The target is centromere protein X from Blattodea, the order of cockroaches and termites.

Target sequence: MDIEGYDISKLTSKFKIEALREILKVHFVDSKTRITEDTLQLVAEVVRVLTTEATLRAGRQAHIEGMTEVRVSHVEKILPQLMLDFI

The starting design is a 74-residue minibinder with three helices: MSSDEVLTIEELIELLEDIAVEILLKAASSSDTSSLLSKLKKLAVSQGMDEEEFEKEFGEFIRAVKESAKKKKS

In silico complex, binder last:
């Protein structure tokens, strides 16, 4: 890590809680459906876990193709299997 | 679509976070979530999450998503 030890696990989790809350509010179709703060925090951690896995897969895909940086095409190539694994 | 651009670390994470959220919402709305819970729980626990907390709180998330979907059908 070099940019302040860019800590994906910690920065993403903290920063995304508020964004995740807004996304879920939109998805819950203005219903009375609500989730607790504990549930929101757990889901945020799960998002970070799945994002980490997806990032590792995208990086491996780039490496297999002989590249040192991840491109949009690498993400597109790992998406079908990622969805199959978790949906 | 767009050309095949290099993603910065920040762009990659933002993209994959959005995708991860959509994956979780789609999976939680499916009629059979037992496989999702098993696979996702194994991944989460392998990264240090507490198994009982995951089952409790992610189960609540699934319940909320399914409840919201019922009201959506109008």
């Amino acid at each position: 890590m070099d940019i302040e030890g860019y800590d994906i696990s910690k920065l993403t989790s903290k920063f995304k809680i508020e964004a995740l809350r807004e996304i879920l509010k939109v998805h819950f179709v203005d219903s009375k459906t609500r989730i607790t703060e504990d549930t929101l925090q757990l889901v945020a951690e799960v998002v970070r876990v799945l994002t980490t896995e997806a990032t590792l897969r995208a990086g491996r895909q780039a490496h297999i193709e002989g590249m040192t940086e991840v491109r949009v095409s690498h993400v597109e190539k790992i998406l079908p299997q990622l969805m199959l694994d978790f949906i | 679509m767009s050309s095949d651009e290099v993603l910065t670390i920040e762009e990659l994470i933002e993209l994959l976070e959005d995708i991860a959220v959509e994956i979780l919402l789609k999976a939680a709305s499916s009629s059979d979530t037992s496989s999702l819970l098993s696979k996702l729980k194994k991944l989460a626990v392998s990264q240090g999450m507490d198994e009982e907390e995951f089952e409790k709180e992610f189960g609540e998330f699934i319940r909320a998503v399914k409840e919201s979907a019922k009201k959506k059908k109008s």

The site is largely helical. It includes the target's hydrophobic stretch from Leu42 to Leu50, a patch around Phe28 and Ser31, the segment from Glu69 to Glu76, and the tail ending in Phe86 and Ile87. All structures and binding verdicts here come from computation, not experiment.

Each design mutates the incumbent, the best binder so far, beginning with the starting design. Mutations are kept only when the new design is predicted to be better.

## Design 1

Binder Leu7, in the N-terminal loop, touches target Arg71 and Val72 and forms a backbone hydrogen bond with Val70. Binder Leu40, in helix 2, meets target Val46 and Phe86. True or false: L7V/L40V is predicted to favor binding.

Result: False; predicted binding is essentially unaffected. Both valines keep these contacts, so a smaller hydrophobic side chain apparently suffices.

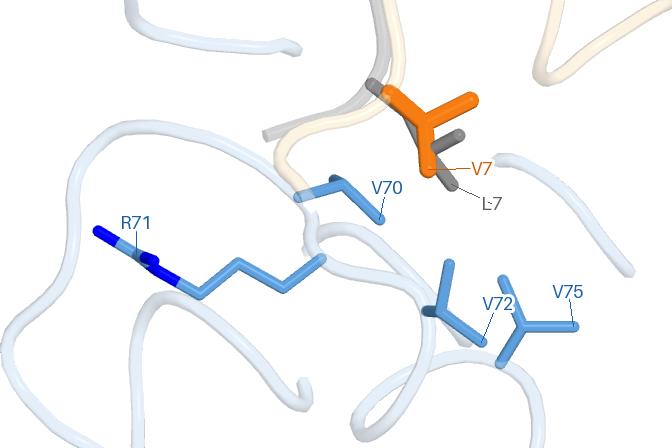
L7V beside target Val70, Arg71, Val72 and Val75, with the old side chain gray, the new one orange and target residues blue. In every panel, a dashed line is a polar contact in that particular model; some don't hold up in repeat predictions, and the text doesn't count them.

## Design 2

Binder Lys26, in helix 1, rests against target Ile87, and binder Val65, in helix 3, against target Phe28. With K26R/V65I, is predicted binding tightened or loosened?

Result: Seemingly neither. Both residues keep their partners, as suits swaps that preserve charge at one position and branched hydrophobic character at the other.

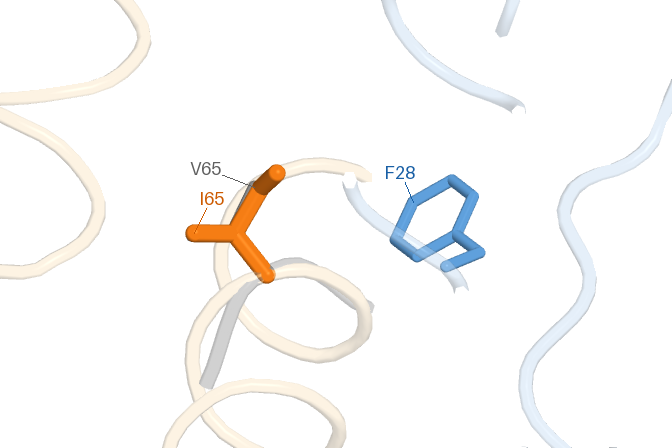
V65I beside target Phe28.

## Design 3

Binder Glu22, in helix 1, has no lasting target contact, while binder Phe54, in helix 3, touches target Val46. True or false: E22V/F54N is predicted to bind less tightly than the incumbent.

Result: True. Val22 stays clear of the target, Asn54 meets target Leu42 instead of Val46, and binder Leu24 loses target Val47 and Leu50. A small polar amide probably fills this greasy region poorly, though the mutations are not tested separately.

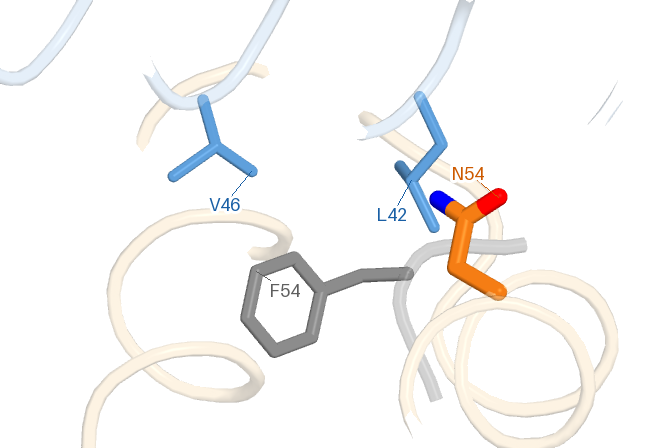
F54N with target Leu42 and Val46.

## Design 4

Binder Leu12, in helix 1, contacts target Val70. Binder Phe61, in helix 3, lies against target Leu24 and Val43. Say what L12F/F61Y does to the modelled interaction.

Result: It loosens the modelled interaction greatly. Phe12 also reaches target Thr55 and Val75, but binder Asp4 and Leu7 lose hydrogen bonds to the backbone of target Val72 and Val70. The bulkier ring may displace the binder's loop. Tyr61 keeps its partners, though its hydroxyl may be unwelcome among them.

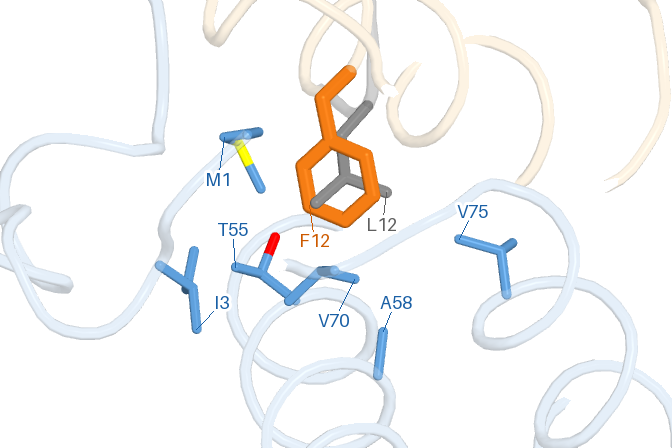
L12F with target residues including Thr55, Ala58, Val70 and Val75.

## Design 5

In helix 3, binder Glu57 hydrogen-bonds to the side chain and backbone of target Thr39, touches Leu42 and sits near the like-charged Asp38. Binder Ala64 touches target Phe28. Would ordering E57Q/A64M give a better predicted binder?

Result: No, a worse one by prediction. Gln57 removes the like-charge pairing but loses the bond to the target backbone, while Met64 adds target Thr33 and Ile35. The lost bond may outweigh the charge relief, or the methionine may crowd its surroundings.

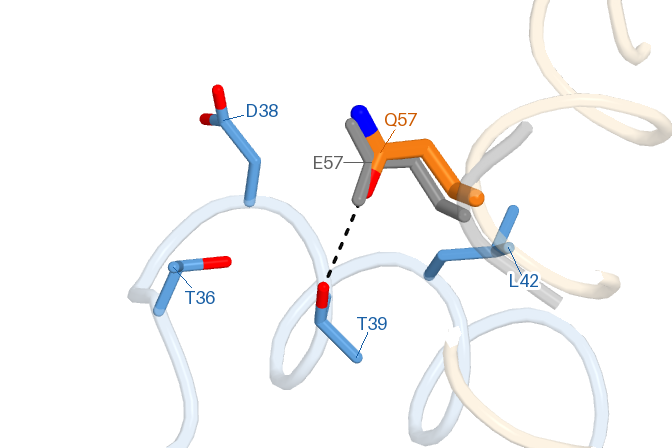
E57Q with target Thr36, Asp38, Thr39 and Leu42.

## Design 6

Binder Val6, in the N-terminal loop, touches target Glu69 and Arg71, and binder Leu25, in helix 1, touches target His27. True or false: V6Y/L25N is expected to favor binding.

Result: False; it is expected to disfavor binding strongly. Tyr6 keeps only target Glu69, Asn25 shifts to target Phe28, and binder Asp4 loses its backbone hydrogen bond to target Arg71. Both a disturbed loop and lost hydrophobic surface on helix 1 could contribute.

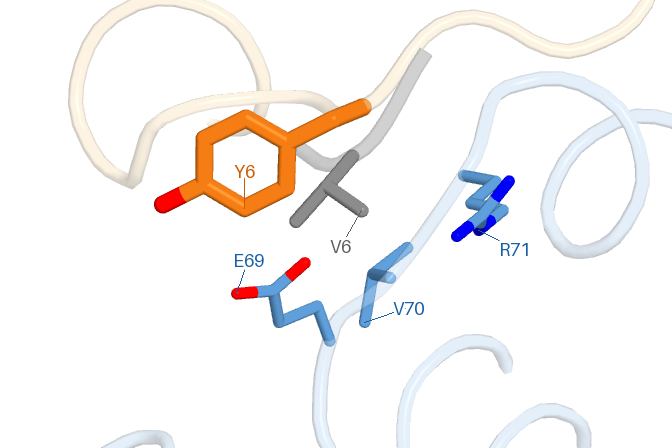
V6Y with target Glu69, Val70 and Arg71.

## Design 7

Binder Leu43, in helix 2, contacts target Val49, Glu53 and Phe86, while binder Glu57 hydrogen-bonds to target Thr39. With L43F/E57T, is modelled binding tightened or loosened?

Result: Loosened, by the look of the model. Phe43 loses target Glu53. Thr57 still touches target Thr39 and Leu42 but no longer hydrogen-bonds there, probably because it lacks glutamate's reach. Either change could be responsible.

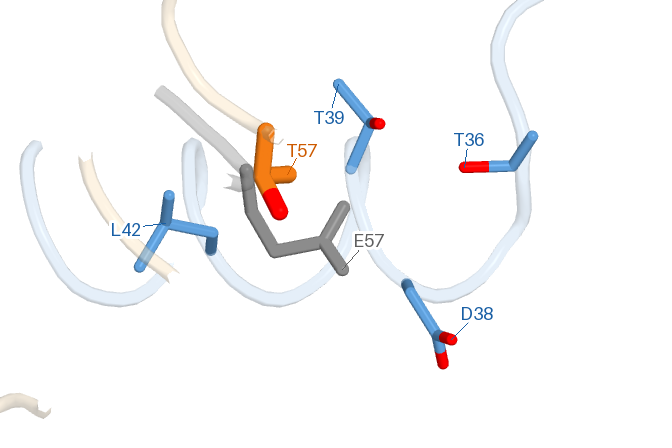
E57T with target Thr36, Asp38, Thr39 and Leu42.

## Design 8

Beside Glu57 and its bonds to target Thr39, binder Phe58 covers target Leu42, Val43 and Val46. True or false: E57D/F58D is predicted to bind less tightly than the incumbent.

Result: True, far less tightly in the prediction. Asp57 retains only target Leu42, and Asp58 merely grazes that residue. Aspartate seems too short at 57, and at 58 it offers a charge to a hydrophobic patch that is also near the target's acidic Glu45.

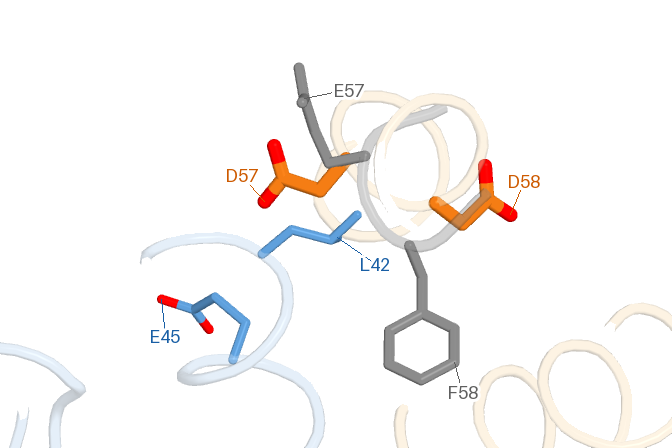
E57D/F58D with target Leu42 and Glu45, the old binder laid onto the new pose.

## Design 9

Binder Glu5 and Leu7 form backbone hydrogen bonds with target Val72 and Val70, respectively, and Leu7 also touches Arg71 and Val72. Say what E5P/L7I does to the predicted interaction.

Result: Nothing notable; the predicted interaction holds. The bonds survive, Ile7 keeps leucine's partners, and Pro5 leans on target Val72. Backbone pairing can plausibly tolerate different side chains as long as the loop keeps its shape.

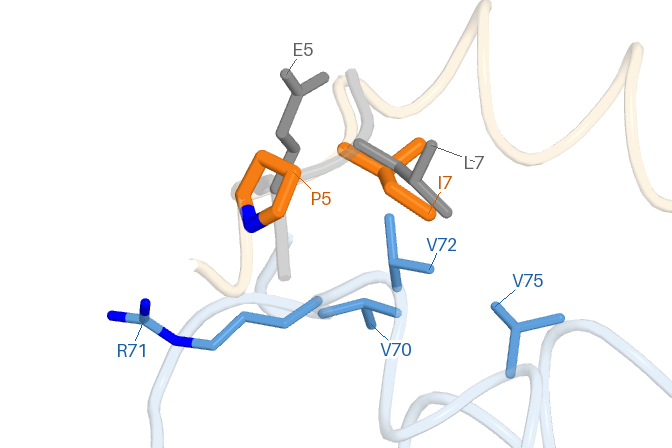
E5P/L7I with target Val70, Arg71, Val72 and Val75.

## Design 10

Neither binder Glu14, in helix 1, nor binder Ala69, in helix 3, has a persistent target contact. Would ordering E14R/A69V give a better predicted binder?

Result: Yes, a better binder by prediction, and it becomes the incumbent. Neither new residue settles against the target, though binder Leu12 gains target Thr55 and binder Ile13 gains target Thr12. Those contacts also appear in designs that fare worse, so they do not explain the improvement.

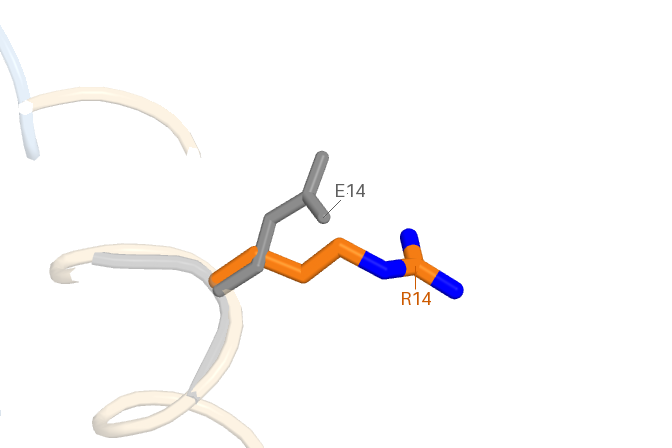
E14R, with no target residue close enough to be drawn.

## Design 11

In the incumbent, binder Glu17, in helix 1, touches target Phe15 and Thr51. Binder Leu43 meets target Val49, Leu50, Glu53 and Phe86. True or false: E17A/L43A is predicted to favor binding.

Result: False; it strongly disfavors binding in the model. Ala17 keeps only target Phe15, and Ala43 trades its former partners for target Glu45. Methyl groups are probably too small to fill the spaces left behind.

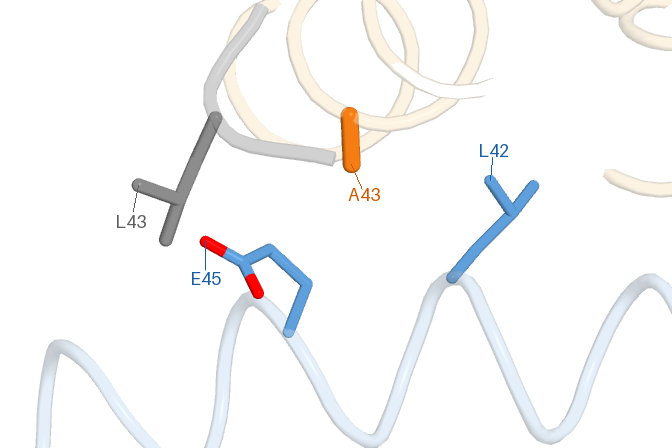
L43A with target Leu42 and Glu45, the old binder laid onto the new pose.

## Design 12

Binder Glu17 lies against target Phe15 and Thr51, and binder Leu36, in helix 2, against target Phe86. With E17L/L36Y, is predicted binding tightened or loosened?

Result: Loosened, and by a lot. Leu17 only brushes target Ala19, Val47 and Thr51, and Tyr36 hardly reaches Phe86. Neither leucine nor alanine reproduces glutamate's fit at 17, suggesting that its length or polarity matters, although each comes with a second mutation.

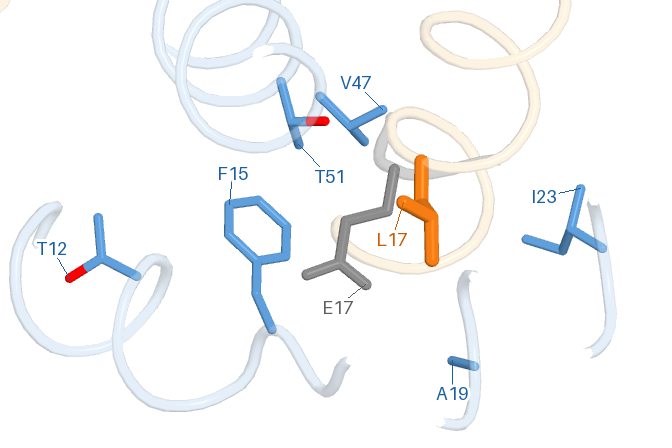
E17L with target residues including Phe15, Ala19, Val47 and Thr51.

## Design 13

In helix 3, binder Glu60 skims target Thr39 and binder Ser68 touches target Phe28. True or false: E60A/S68N is expected to bind less tightly than the incumbent.

Result: True, it is expected to bind less tightly. Ala60 remains marginal, while Asn68 keeps target Phe28 and adds a hydrogen bond to Ser31. These contacts do not account for the decline.

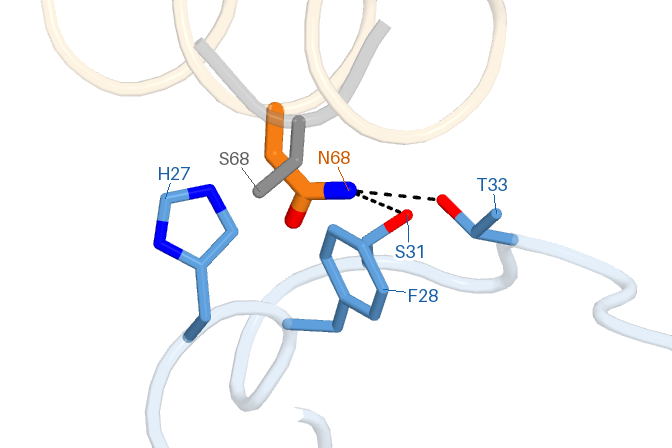
S68N with target His27, Phe28, Ser31 and Thr33.

## Design 14

Binder Asp4, in the N-terminal loop, hydrogen-bonds with target Arg71, Val72 and Ser73, while binder Ser68 touches target Phe28. Say what D4N/S68D does to the modelled interaction.

Result: It tightens the modelled interaction, and this design becomes the incumbent. Asn4 only grazes target Arg71, but binder Ser3 takes over, pairing with the backbone of target Ser73 and hydrogen-bonding to Glu76. Asp68 keeps target Phe28 and bonds to Ser31. Asparagine made that bond too, so the rearranged loop or the added negative charge may be what helps.

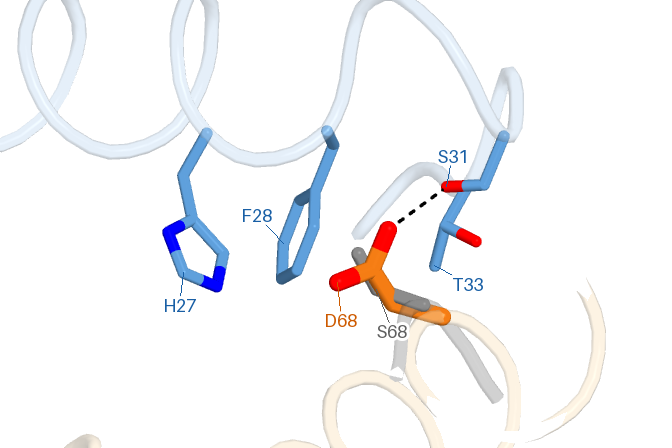
S68D with target His27, Phe28, Ser31 and Thr33.

## Design 15

In helix 1, binder Leu12 contacts target Thr55 and Val70, and binder Lys26 contacts target Ile87. Would ordering L12P/K26W give a better predicted binder?

Result: No, a much worse predicted binder. Trp26 keeps target Ile87, but Pro12 loses Thr55, and binder Ser3 lets go of target Ser73 and Glu76. Proline lacks the amide hydrogen a helix needs, so it may distort helix 1 and the preceding loop.

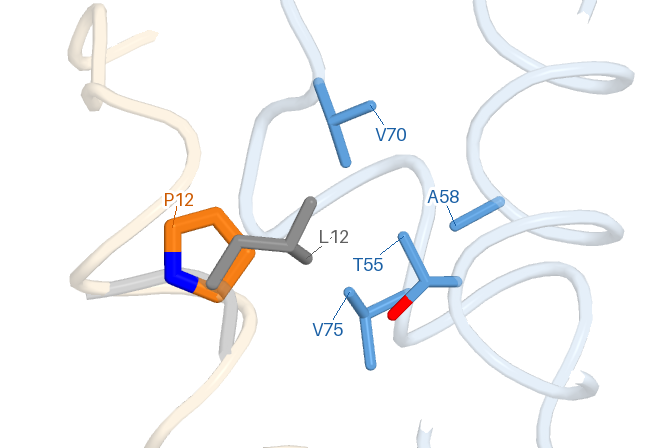
L12P with target Thr55, Ala58, Val70 and Val75.

## Design 16

Binder Ala27, in helix 1, touches target Ile87, and binder Glu53, in helix 3, touches target Leu42. True or false: A27I/E53R is predicted to favor binding.

Result: False; it is predicted to disfavor binding. Arg53 adds a salt bridge to target Glu45, but Ile27 makes only faint contact with target Phe86 and Ile87, and binder Leu36 loses Phe86. The larger side chain at 27 may push the target's tail away.

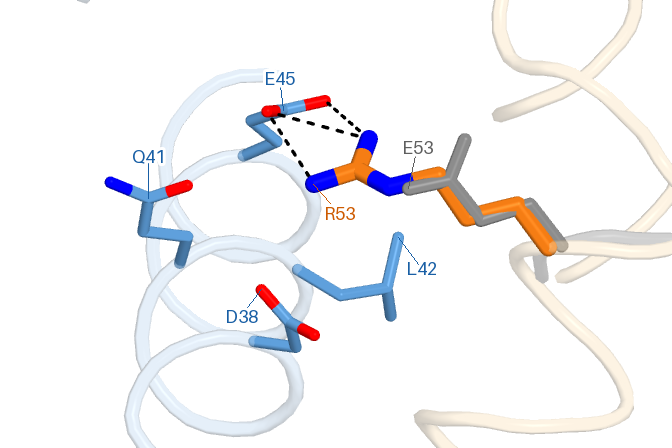
E53R with target Asp38, Gln41, Leu42 and Glu45.

## Design 17

Binder Ser2 brushes target Val72, while binder Leu7 touches that residue and pairs with the backbone of target Val70. With S2A/L7F, is modelled binding tightened or loosened?

Result: Loosened, it appears. Ala2 has no lasting contact, and Phe7 keeps its backbone bond while spreading across target Val70, Arg71, Val72 and Val75. Binder Ser3 loses its hydrogen bonds as Asn4 gains others. The ring may shift a loop that accommodates valine and isoleucine, though S2A could also contribute.

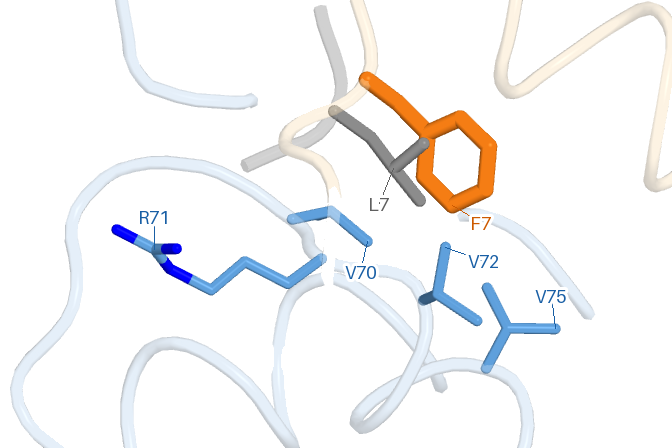
L7F with target Val70, Arg71, Val72 and Val75.

## Design 18

Binder Asn4 grazes target Arg71, and binder Asp68 touches target Phe28 and hydrogen-bonds to Ser31. True or false: N4Q/D68K is predicted to bind less tightly than the incumbent.

Result: True, much less tightly by prediction. Gln4 stays peripheral, and Lys68 exchanges target Ser31 for the backbone of His27. Binder Val65 loses target Phe28, and binder Ser3 loses its bond to target Glu76. A long, positive side chain may fit poorly at 68, though contacts suffer near both mutations.

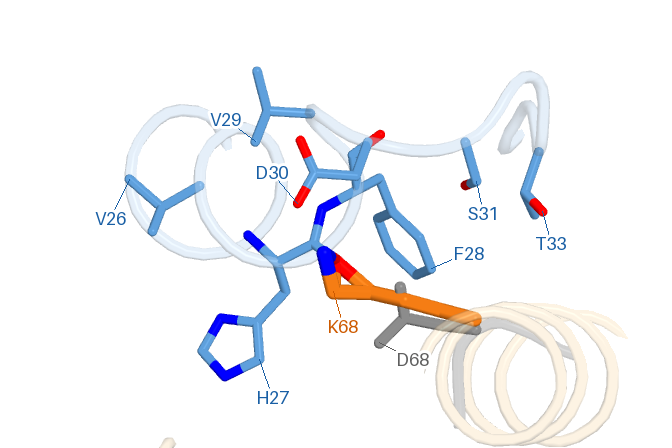
D68K with target residues including His27, Phe28, Asp30 and Ser31.

## Design 19

Binder Phe58 covers target Leu42, Val43 and Val46, and binder Val65 touches target Phe28. Say what F58L/V65I does to the predicted interaction.

Result: It loosens the predicted interaction. Ile65 keeps target Phe28, but Leu58 scarcely reaches Leu42 and loses the rest. Since V65I was tolerated in Design 2, the missing aromatic ring is the likelier cause.

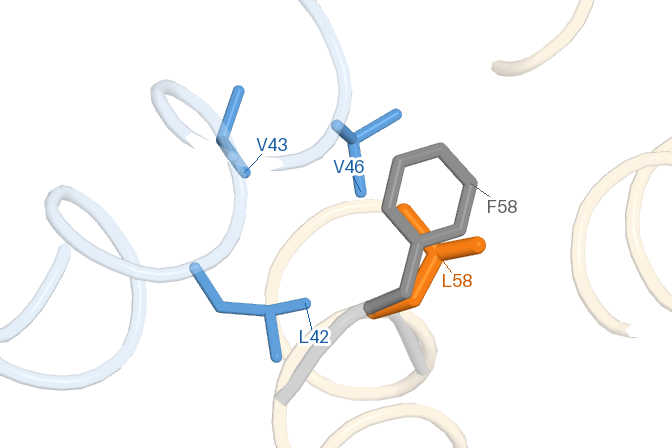
F58L with target Leu42, Val43 and Val46.

## What this target wants

The best design overall is Design 14, which carries D4N/E14R/S68D/A69V and is predicted to bind better than the starting design.

Final sequence: MSSNEVLTIEELIRLLEDIAVEILLKAASSSDTSSLLSKLKKLAVSQGMDEEEFEKEFGEFIRAVKEDVKKKKS

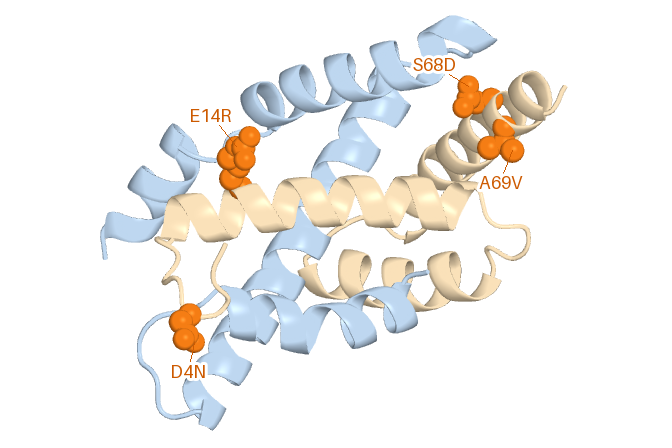
The final complex, with the target pale blue, the binder pale orange and side chains that differ from the start as orange spheres.

The predictions favor a closely fitted hydrophobic center. Binder Leu24, Leu43, Phe54, Phe58 and Phe61 cover target residues between Leu42 and Leu50, while Ile23, Ala27 and Leu36 hold the target's tail. They favor a large aromatic ring at binder position 58, phenylalanine at 54 and 61, leucine at 12 and 43, and a small residue at 27. Positions 7, 40 and 65 accept modest aliphatic swaps.

Around this center, the models favor backbone pairing of binder residues 3, 5 and 7 with target Ser73, Val72 and Val70. They also prefer glutamate at binder positions 17 and 57, the latter bonding to target Thr39, and aspartate at 68 facing target Ser31. Arg14 and Val69 are worth keeping together, although their benefit is unexplained.

The predictions argue against polar or undersized residues in the hydrophobic center, proline within helix 1, and added bulk near the N-terminal loop or the target's tail. A new hydrogen bond or salt bridge does not by itself ensure better predicted binding. Because the mutations come in pairs, these preferences for single positions remain inferences.